# Editing a minibinder against ElaA

The target was the bacterial protein ElaA: MPATAPTLHWQTLAFDALDARQLYALLKLRSEIFVVEQACAYLDPDGKDIHPDALHLLGHHGDALAAYLRILPAGVGHRHPSIGRVVVAPAWRGTGVGHALMREGVRALLARWPGSEIRLGAQAHLSGYYAAHGFVPASPIYDEDGIPHVTMRRDPGVALEDPR

The starting design was an 80-residue helical minibinder: MSEVFTEREVRFIIFFELQAIKKELRRLERRLEASGNERLAERVREIRFDVEDEQDFIFRNMDEEEWAELKRTLRFLISR

This is the structural model for those sequences.
Amino acid sequence: MPATAPTLHWQTLAFDALDARQLYALLKLRSEIFVVEQACAYLDPDGKDIHPDALHLLGHHGDALAAYLRILPAGVGHRHPSIGRVVVAPAWRGTGVGHALMREGVRALLARWPGSEIRLGAQAHLSGYYAAHGFVPASPIYDEDGIPHVTMRRDPGVALEDPR
Amino acid sequence: MSEVFTEREVRFIIFFELQAIKKELRRLERRLEASGNERLAERVREIRFDVEDEQDFIFRNMDEEEWAELKRTLRFLISR
């Protein structure tokens, strides 16, 4: 019997709308997971965070940043808008927060750019997670920084899960 | 045996070759960005997007048999 995800407070913010503490928190969380935990030395802040049309989705439980993803406009990572930097803080893993994060991310992206096809580069082992949200493979498996990846796409018109 | 590949096989080969080309274009794009050469990085990015468009065209025009074969290939690789 699936447990209901903890209720998070979701905010979608452009870079210039982030305050210093929000920015520090999201970069710290990304560094903790992508650099430290995954033991992958790379420059995680990649210059795209400050793009004027980039959106930062933050999910808080109280004062704690529990979940985060980045939304990029068309023409930055792909010709279509994209989602990336998908991360759930360790304390909220296995609680359904990751699925809530992806639902909110797709909703936020489509609220900004209605009717868009959405792209992402998925670590191959996470393709099932993205598939649950309407993404399908759009490339062969390829190596990205030593980790197998697959490009995935979500076509226009795929329905978001209705809360009711 | 005059023909090496059928039309379907050629489409599969091109689909995979375009991925290799995209990978190299992305590597060049990253190097140009890192060196502050944003104008050239943008030109390379546009080429990478054009390659992606061609890959998408092939993918979307795959028949059901090709699509099933691709899904088996991706499912196999992902499950490893």

All structures and outcomes here were computed, and none was checked by experiment.

The binder's first helix laid Phe15, Phe16 and Gln19 against the target's loop around Pro140 and the neighboring strand residue Tyr142, while its Arg26 and Arg30 paired with the target's Glu144. On the second helix, Phe49 covered the target loop from Gly75 to Arg79, and a row of acidic side chains met the target's Arg79 and Arg119. Leu74, on the binder's third helix, also rested on Pro140. This design was the first reference, and each mutant was built from and compared with the best design up to that point.

1. Glu64Leu was expected to help binding. On the third helix, the glutamate had made no lasting contact, whereas leucine grazed the target's Pro137. The whole pose shifted too: the binder's Phe16 reached Tyr142, Trp67 settled on Pro140 and Lys23 paired with Asp145, while a few contacts went, including its Arg30 salt bridge to Glu144. The benefit may have owed more to this reseating than to the leucine's light touch. This mutant became the reference.

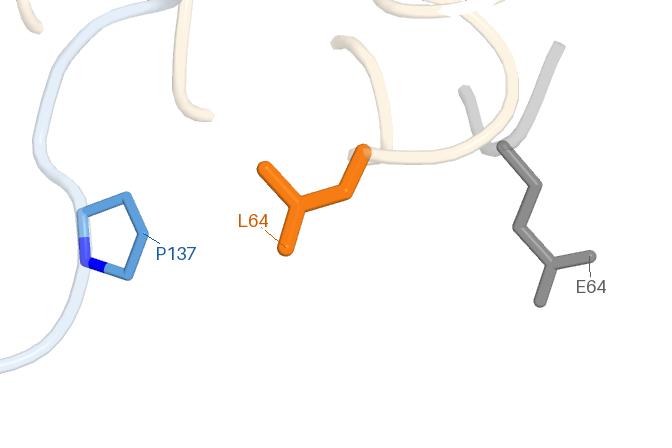
Glu64Leu beside the target's Pro137, with the old binder laid onto the new pose, the old side chain in gray, the new one in orange and target residues in blue. Throughout, dashed lines are the polar contacts of just the one model drawn; the discussion ignores those that don't recur across predictions.

2. Gln19Val/Asp53Arg was expected to hurt badly. The binder's Gln19 had rested on Tyr142 and its Asp53 had formed a salt bridge with Arg79, but the mutant could not be placed reliably. Facing a target arginine with another arginine was a plausible cause, though the valine's share could not be separated out.

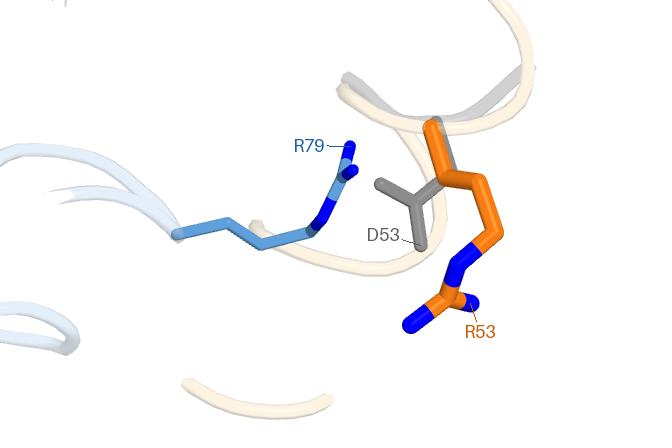
Asp53Arg and the target's Arg79.

3. For Glu52Lys/Phe59Tyr, the prediction was again a severe setback. In the reference, the second helix's Glu52 hydrogen-bonded to the target's His78, and Phe59 lay along the target loop from Pro137 to Pro140. No trustworthy pose emerged. Lysine may have been unwelcome near the target's arginines, or the tyrosine hydroxyl may have fitted poorly against the loop.

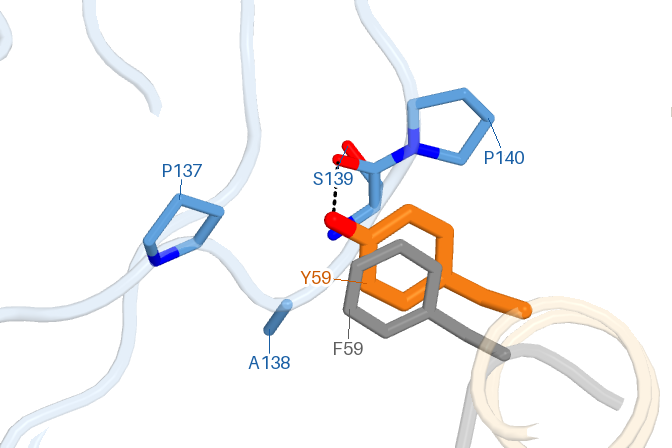
Phe59Tyr with the target's Pro137, Ala138, Ser139 and Pro140.

4. Glu52Asn/Asp56Met was also expected to do serious harm. It replaced the side chains that bonded to the target's His78 and Arg119, and the binder's position became uncertain. Removing two negative charges opposite a basic surface could explain this, but neither edit could be blamed individually.

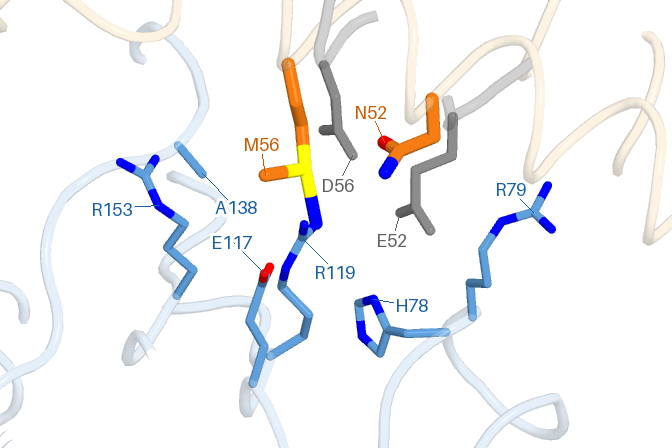
Asp56Met and Glu52Asn among target residues including His78, Arg79 and Arg119.

5. Phe59Met was expected to hurt. Methionine kept hold of the target's Ala138 and Ser139 but no longer packed on Pro137 or Pro140, and the binder's Lys23 lost its salt bridge to Asp145. Aromatic rings pack well against prolines, and a narrow, flexible chain was apparently a poor substitute.

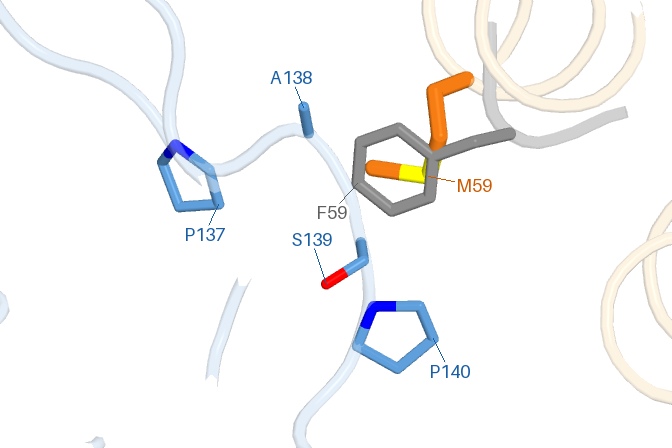
Phe59Met against the target loop from Pro137 to Pro140.

6. With Asp56Leu, predicted binding suffered. The salt bridge to the target's Arg119 gave way to packing on Arg119 and Ala138. The binder's Glu52 and Asp53 took over the pairing with that arginine and Leu64 reached Pro140, but its Lys23 let go of Asp145 and its Arg48 of the Gly77 backbone. As with methionine here, a nonpolar side chain seemed unable to replace the well-placed acid.

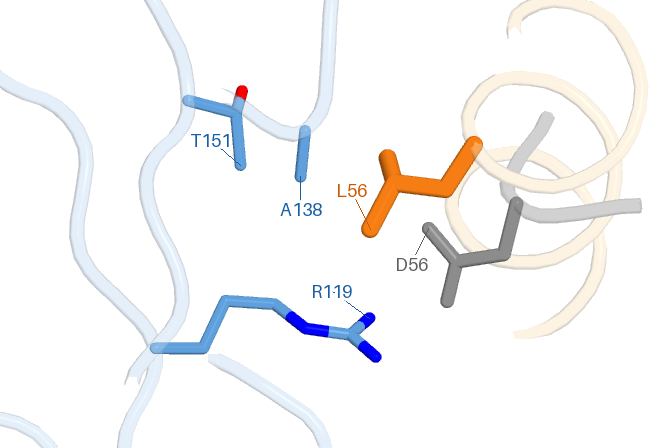
Asp56Leu with the target's Arg119, Ala138 and Thr151.

7. Phe15Trp was expected to help. Phenylalanine at this first-helix position had packed on the target's Ser139 and Pro140. Tryptophan kept both and extended to Tyr142, so its larger ring probably covered more of the same patch at little cost. The edit joined Leu64 in the new reference.

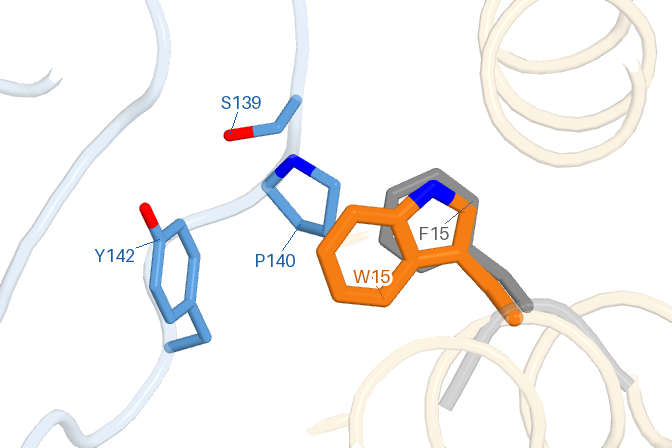
Phe15Trp with the target's Ser139, Pro140 and Tyr142.

8. Arg60Tyr/Leu64Lys was expected to make little difference. The binder's Arg60 had sat near the target's Arg119, positive beside positive. Tyrosine removed that pairing and both packed on and hydrogen-bonded to the target's Arg153, while the binder's Asp53 gained packing on Arg79. Lysine, however, gave up the leucine's contact with Pro137. A gain and a loss may have cancelled, and the reference stayed as it was.

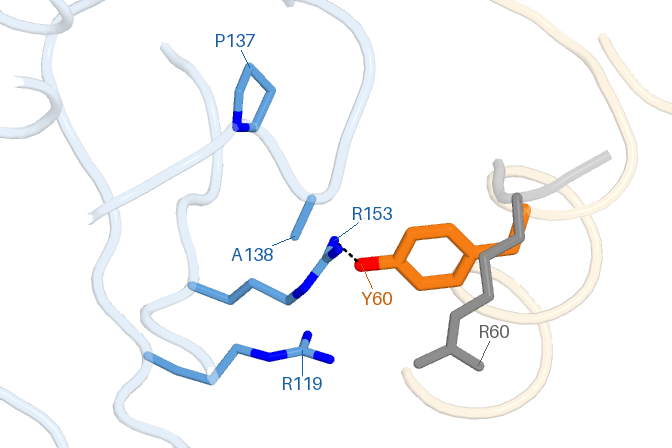
Arg60Tyr with the target's Arg119, Pro137, Ala138 and Arg153.

9. Phe49Leu/Lys71His was expected to help the interface. Leucine on the second helix kept the phenylalanine's packing on the target's Gly75, His78 and Arg79, dropped Gly77, and added a backbone hydrogen bond to Arg79. On the third helix, histidine only brushed the target's Ile141, as lysine had. The visible change was at position 49, where a smaller side chain may have let the helix settle against the loop, but neither edit was tested alone. Both were carried into the reference.

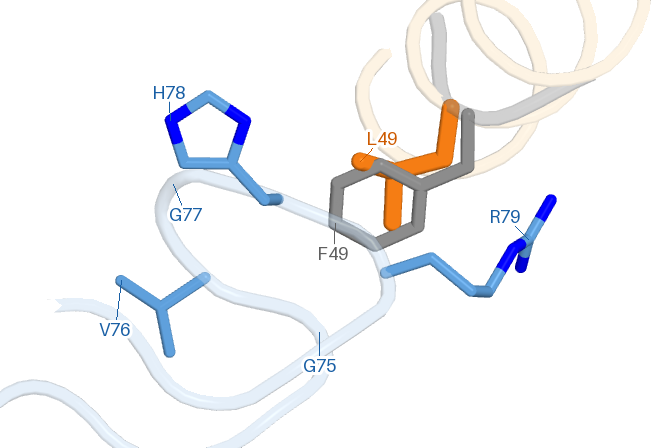
Phe49Leu against the target loop from Gly75 to Arg79.

10. Val10Lys/Gln19His left the prediction about level. Position 10 had no persistent contact with the target as either residue, and histidine lay on Tyr142 much as glutamine had. The binder's Arg45 picked up packing on Val76, with no evident benefit. Neither edit was kept.

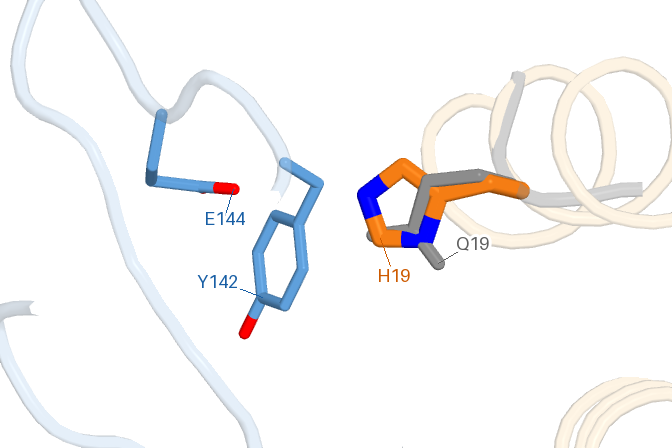
Gln19His near the target's Tyr142 and Glu144.

11. Arg48Tyr was expected neither to help nor to hurt. The binder's arginine had hydrogen-bonded to the target backbone at Val76 and Gly77, whereas tyrosine only skimmed Gly77. The binder's Arg45 again moved onto Val76. Either that compensated or the hydrogen bonds had been worth little, and the reference kept its arginine.

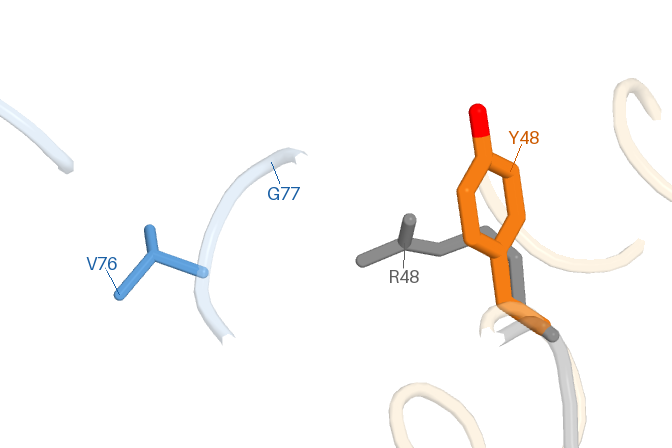
Arg48Tyr beside the target's Val76 and Gly77.

12. Glu33Trp/Leu49Tyr was expected to hurt a great deal. On the first helix, Glu33 had formed a salt bridge with the target's Lys48, and tryptophan found no stable partner. Tyrosine still packed on the target's Gly75, His78 and Arg79, but traded the backbone hydrogen bond to Arg79 for bonds to the Gly75 and His78 backbone. The binder's Arg48 lost its bond to Val76, and its Arg60 moved away from Arg119. The missing salt bridge and the bulkier ring were both suspects, though the contacts did not fully explain so large a drop.

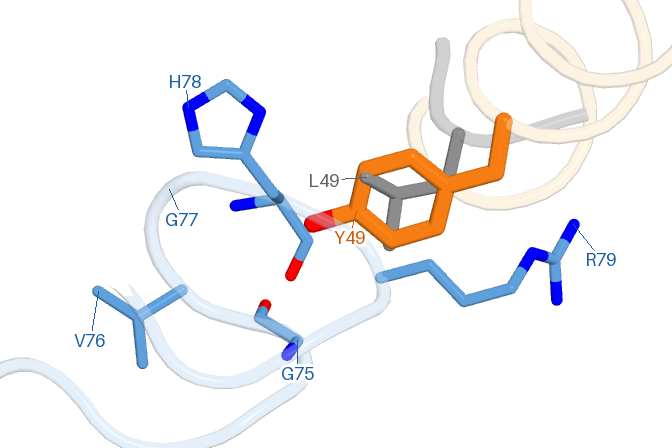
Leu49Tyr against the target loop from Gly75 to Arg79.

13. Leu49Asp was expected to weaken binding. Aspartate packed on the target's Arg79 and hydrogen-bonded to its backbone, but left Gly75 and His78 uncovered. The binder's Glu46 lost its salt bridge to Arg79, although Glu52 gained one to Arg119 and Asp53 packed on Arg79. Even beside an arginine, this position seemed better served by nonpolar coverage than by another acid.

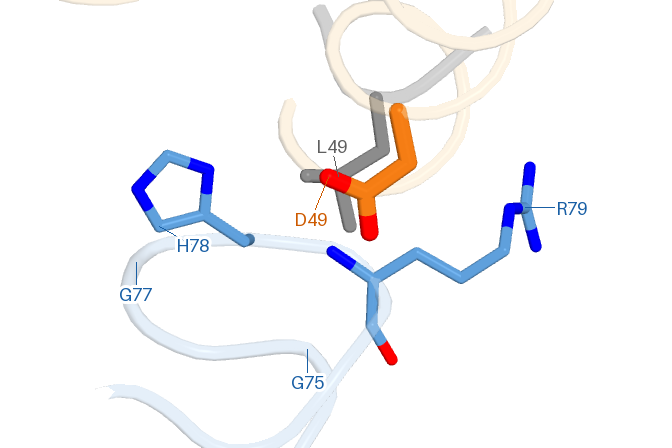
Leu49Asp with the target's Gly75, Gly77, His78 and Arg79.

14. Gln19Asn was predicted to be roughly neutral. The shorter amide made only glancing contact with the target's Tyr142, while the binder's Lys23 gained a hydrogen bond to the Asp143 backbone. Together with the histidine result, this suggested some freedom among polar residues at position 19. Glutamine stayed.

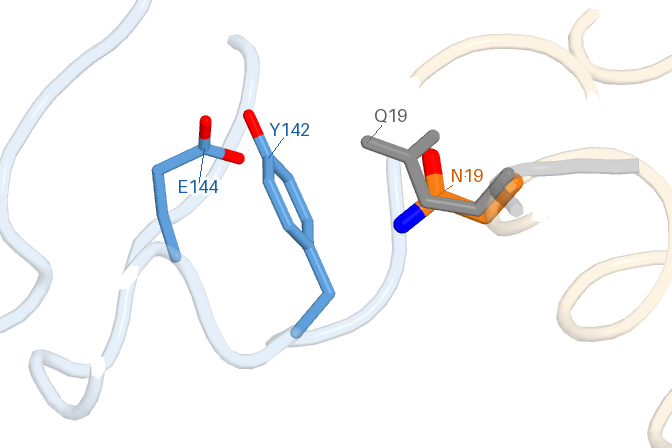
Gln19Asn near the target's Tyr142 and Glu144.

15. No appreciable change was expected from Glu52Gln. The hydrogen bond to the target's His78 faded to light contact with Gly77, His78 and Arg79, and the binder's Asp53 gained packing on Arg79. The charge at position 52 thus looked dispensable by itself, so its loss alone was unlikely to explain mutants 3 and 4. The edit was not adopted.

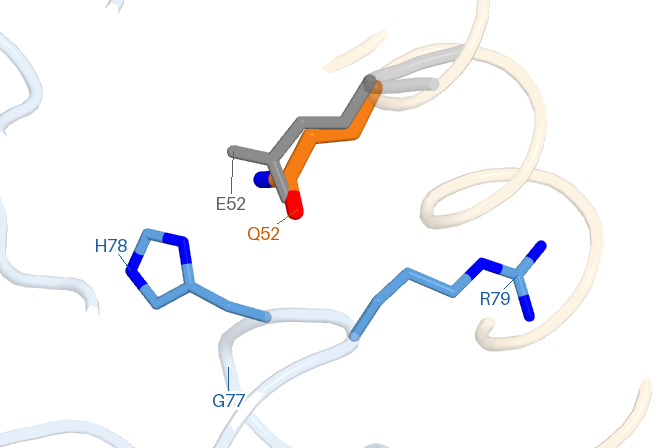
Glu52Gln with the target's Gly77, His78 and Arg79.

The best design overall was mutant 9, which carried Phe15Trp/Phe49Leu/Glu64Leu/Lys71His. It was expected to bind far better than the starting design, and its interface was modelled with confidence.

Its sequence was: MSEVFTEREVRFIIWFELQAIKKELRRLERRLEASGNERLAERVREIRLDVEDEQDFIFRNMDLEEWAELHRTLRFLISR

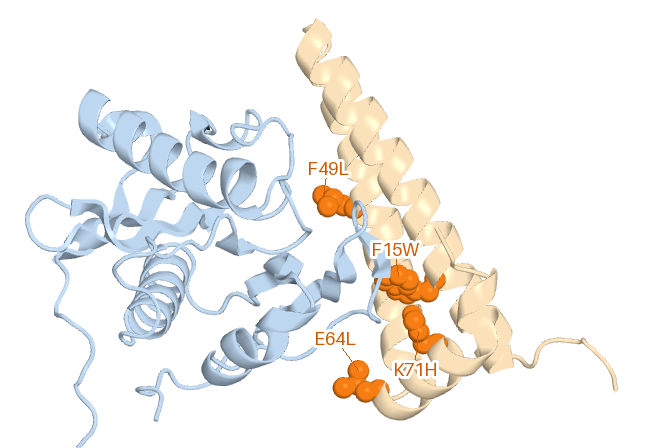
The final complex, with the target in pale blue, the binder in pale orange and the side chains that differ from the start as orange spheres.

On the target's stretch from Pro137 to Tyr142, the predictions favored broad nonpolar coverage. The binder's Trp15, Phe16, Phe59 and Trp67 supplied aromatic rings, with Leu64 at the edge. Tryptophan outdid phenylalanine at position 15, and phenylalanine outdid methionine at 59. Against the target loop from Gly75 to Arg79, they favored a medium-sized hydrophobic residue at binder position 49: leucine beat aspartate directly, while its advantage over the aromatics came only from paired edits.

Around that packing, the favored design matched the target's charges. Its Glu46, Asp50 and Asp53 faced Arg79, Asp56 faced Arg119, Glu33 faced Lys48 and Arg26 faced Glu144. Binder positions 19, 48 and 52 accepted some substitutions with little predicted effect. The predictions argued against leucine at 56, methionine at 59 and aspartate at 49 and, less certainly, against adding positive charge at 52 or 53 or giving up the acid at 33.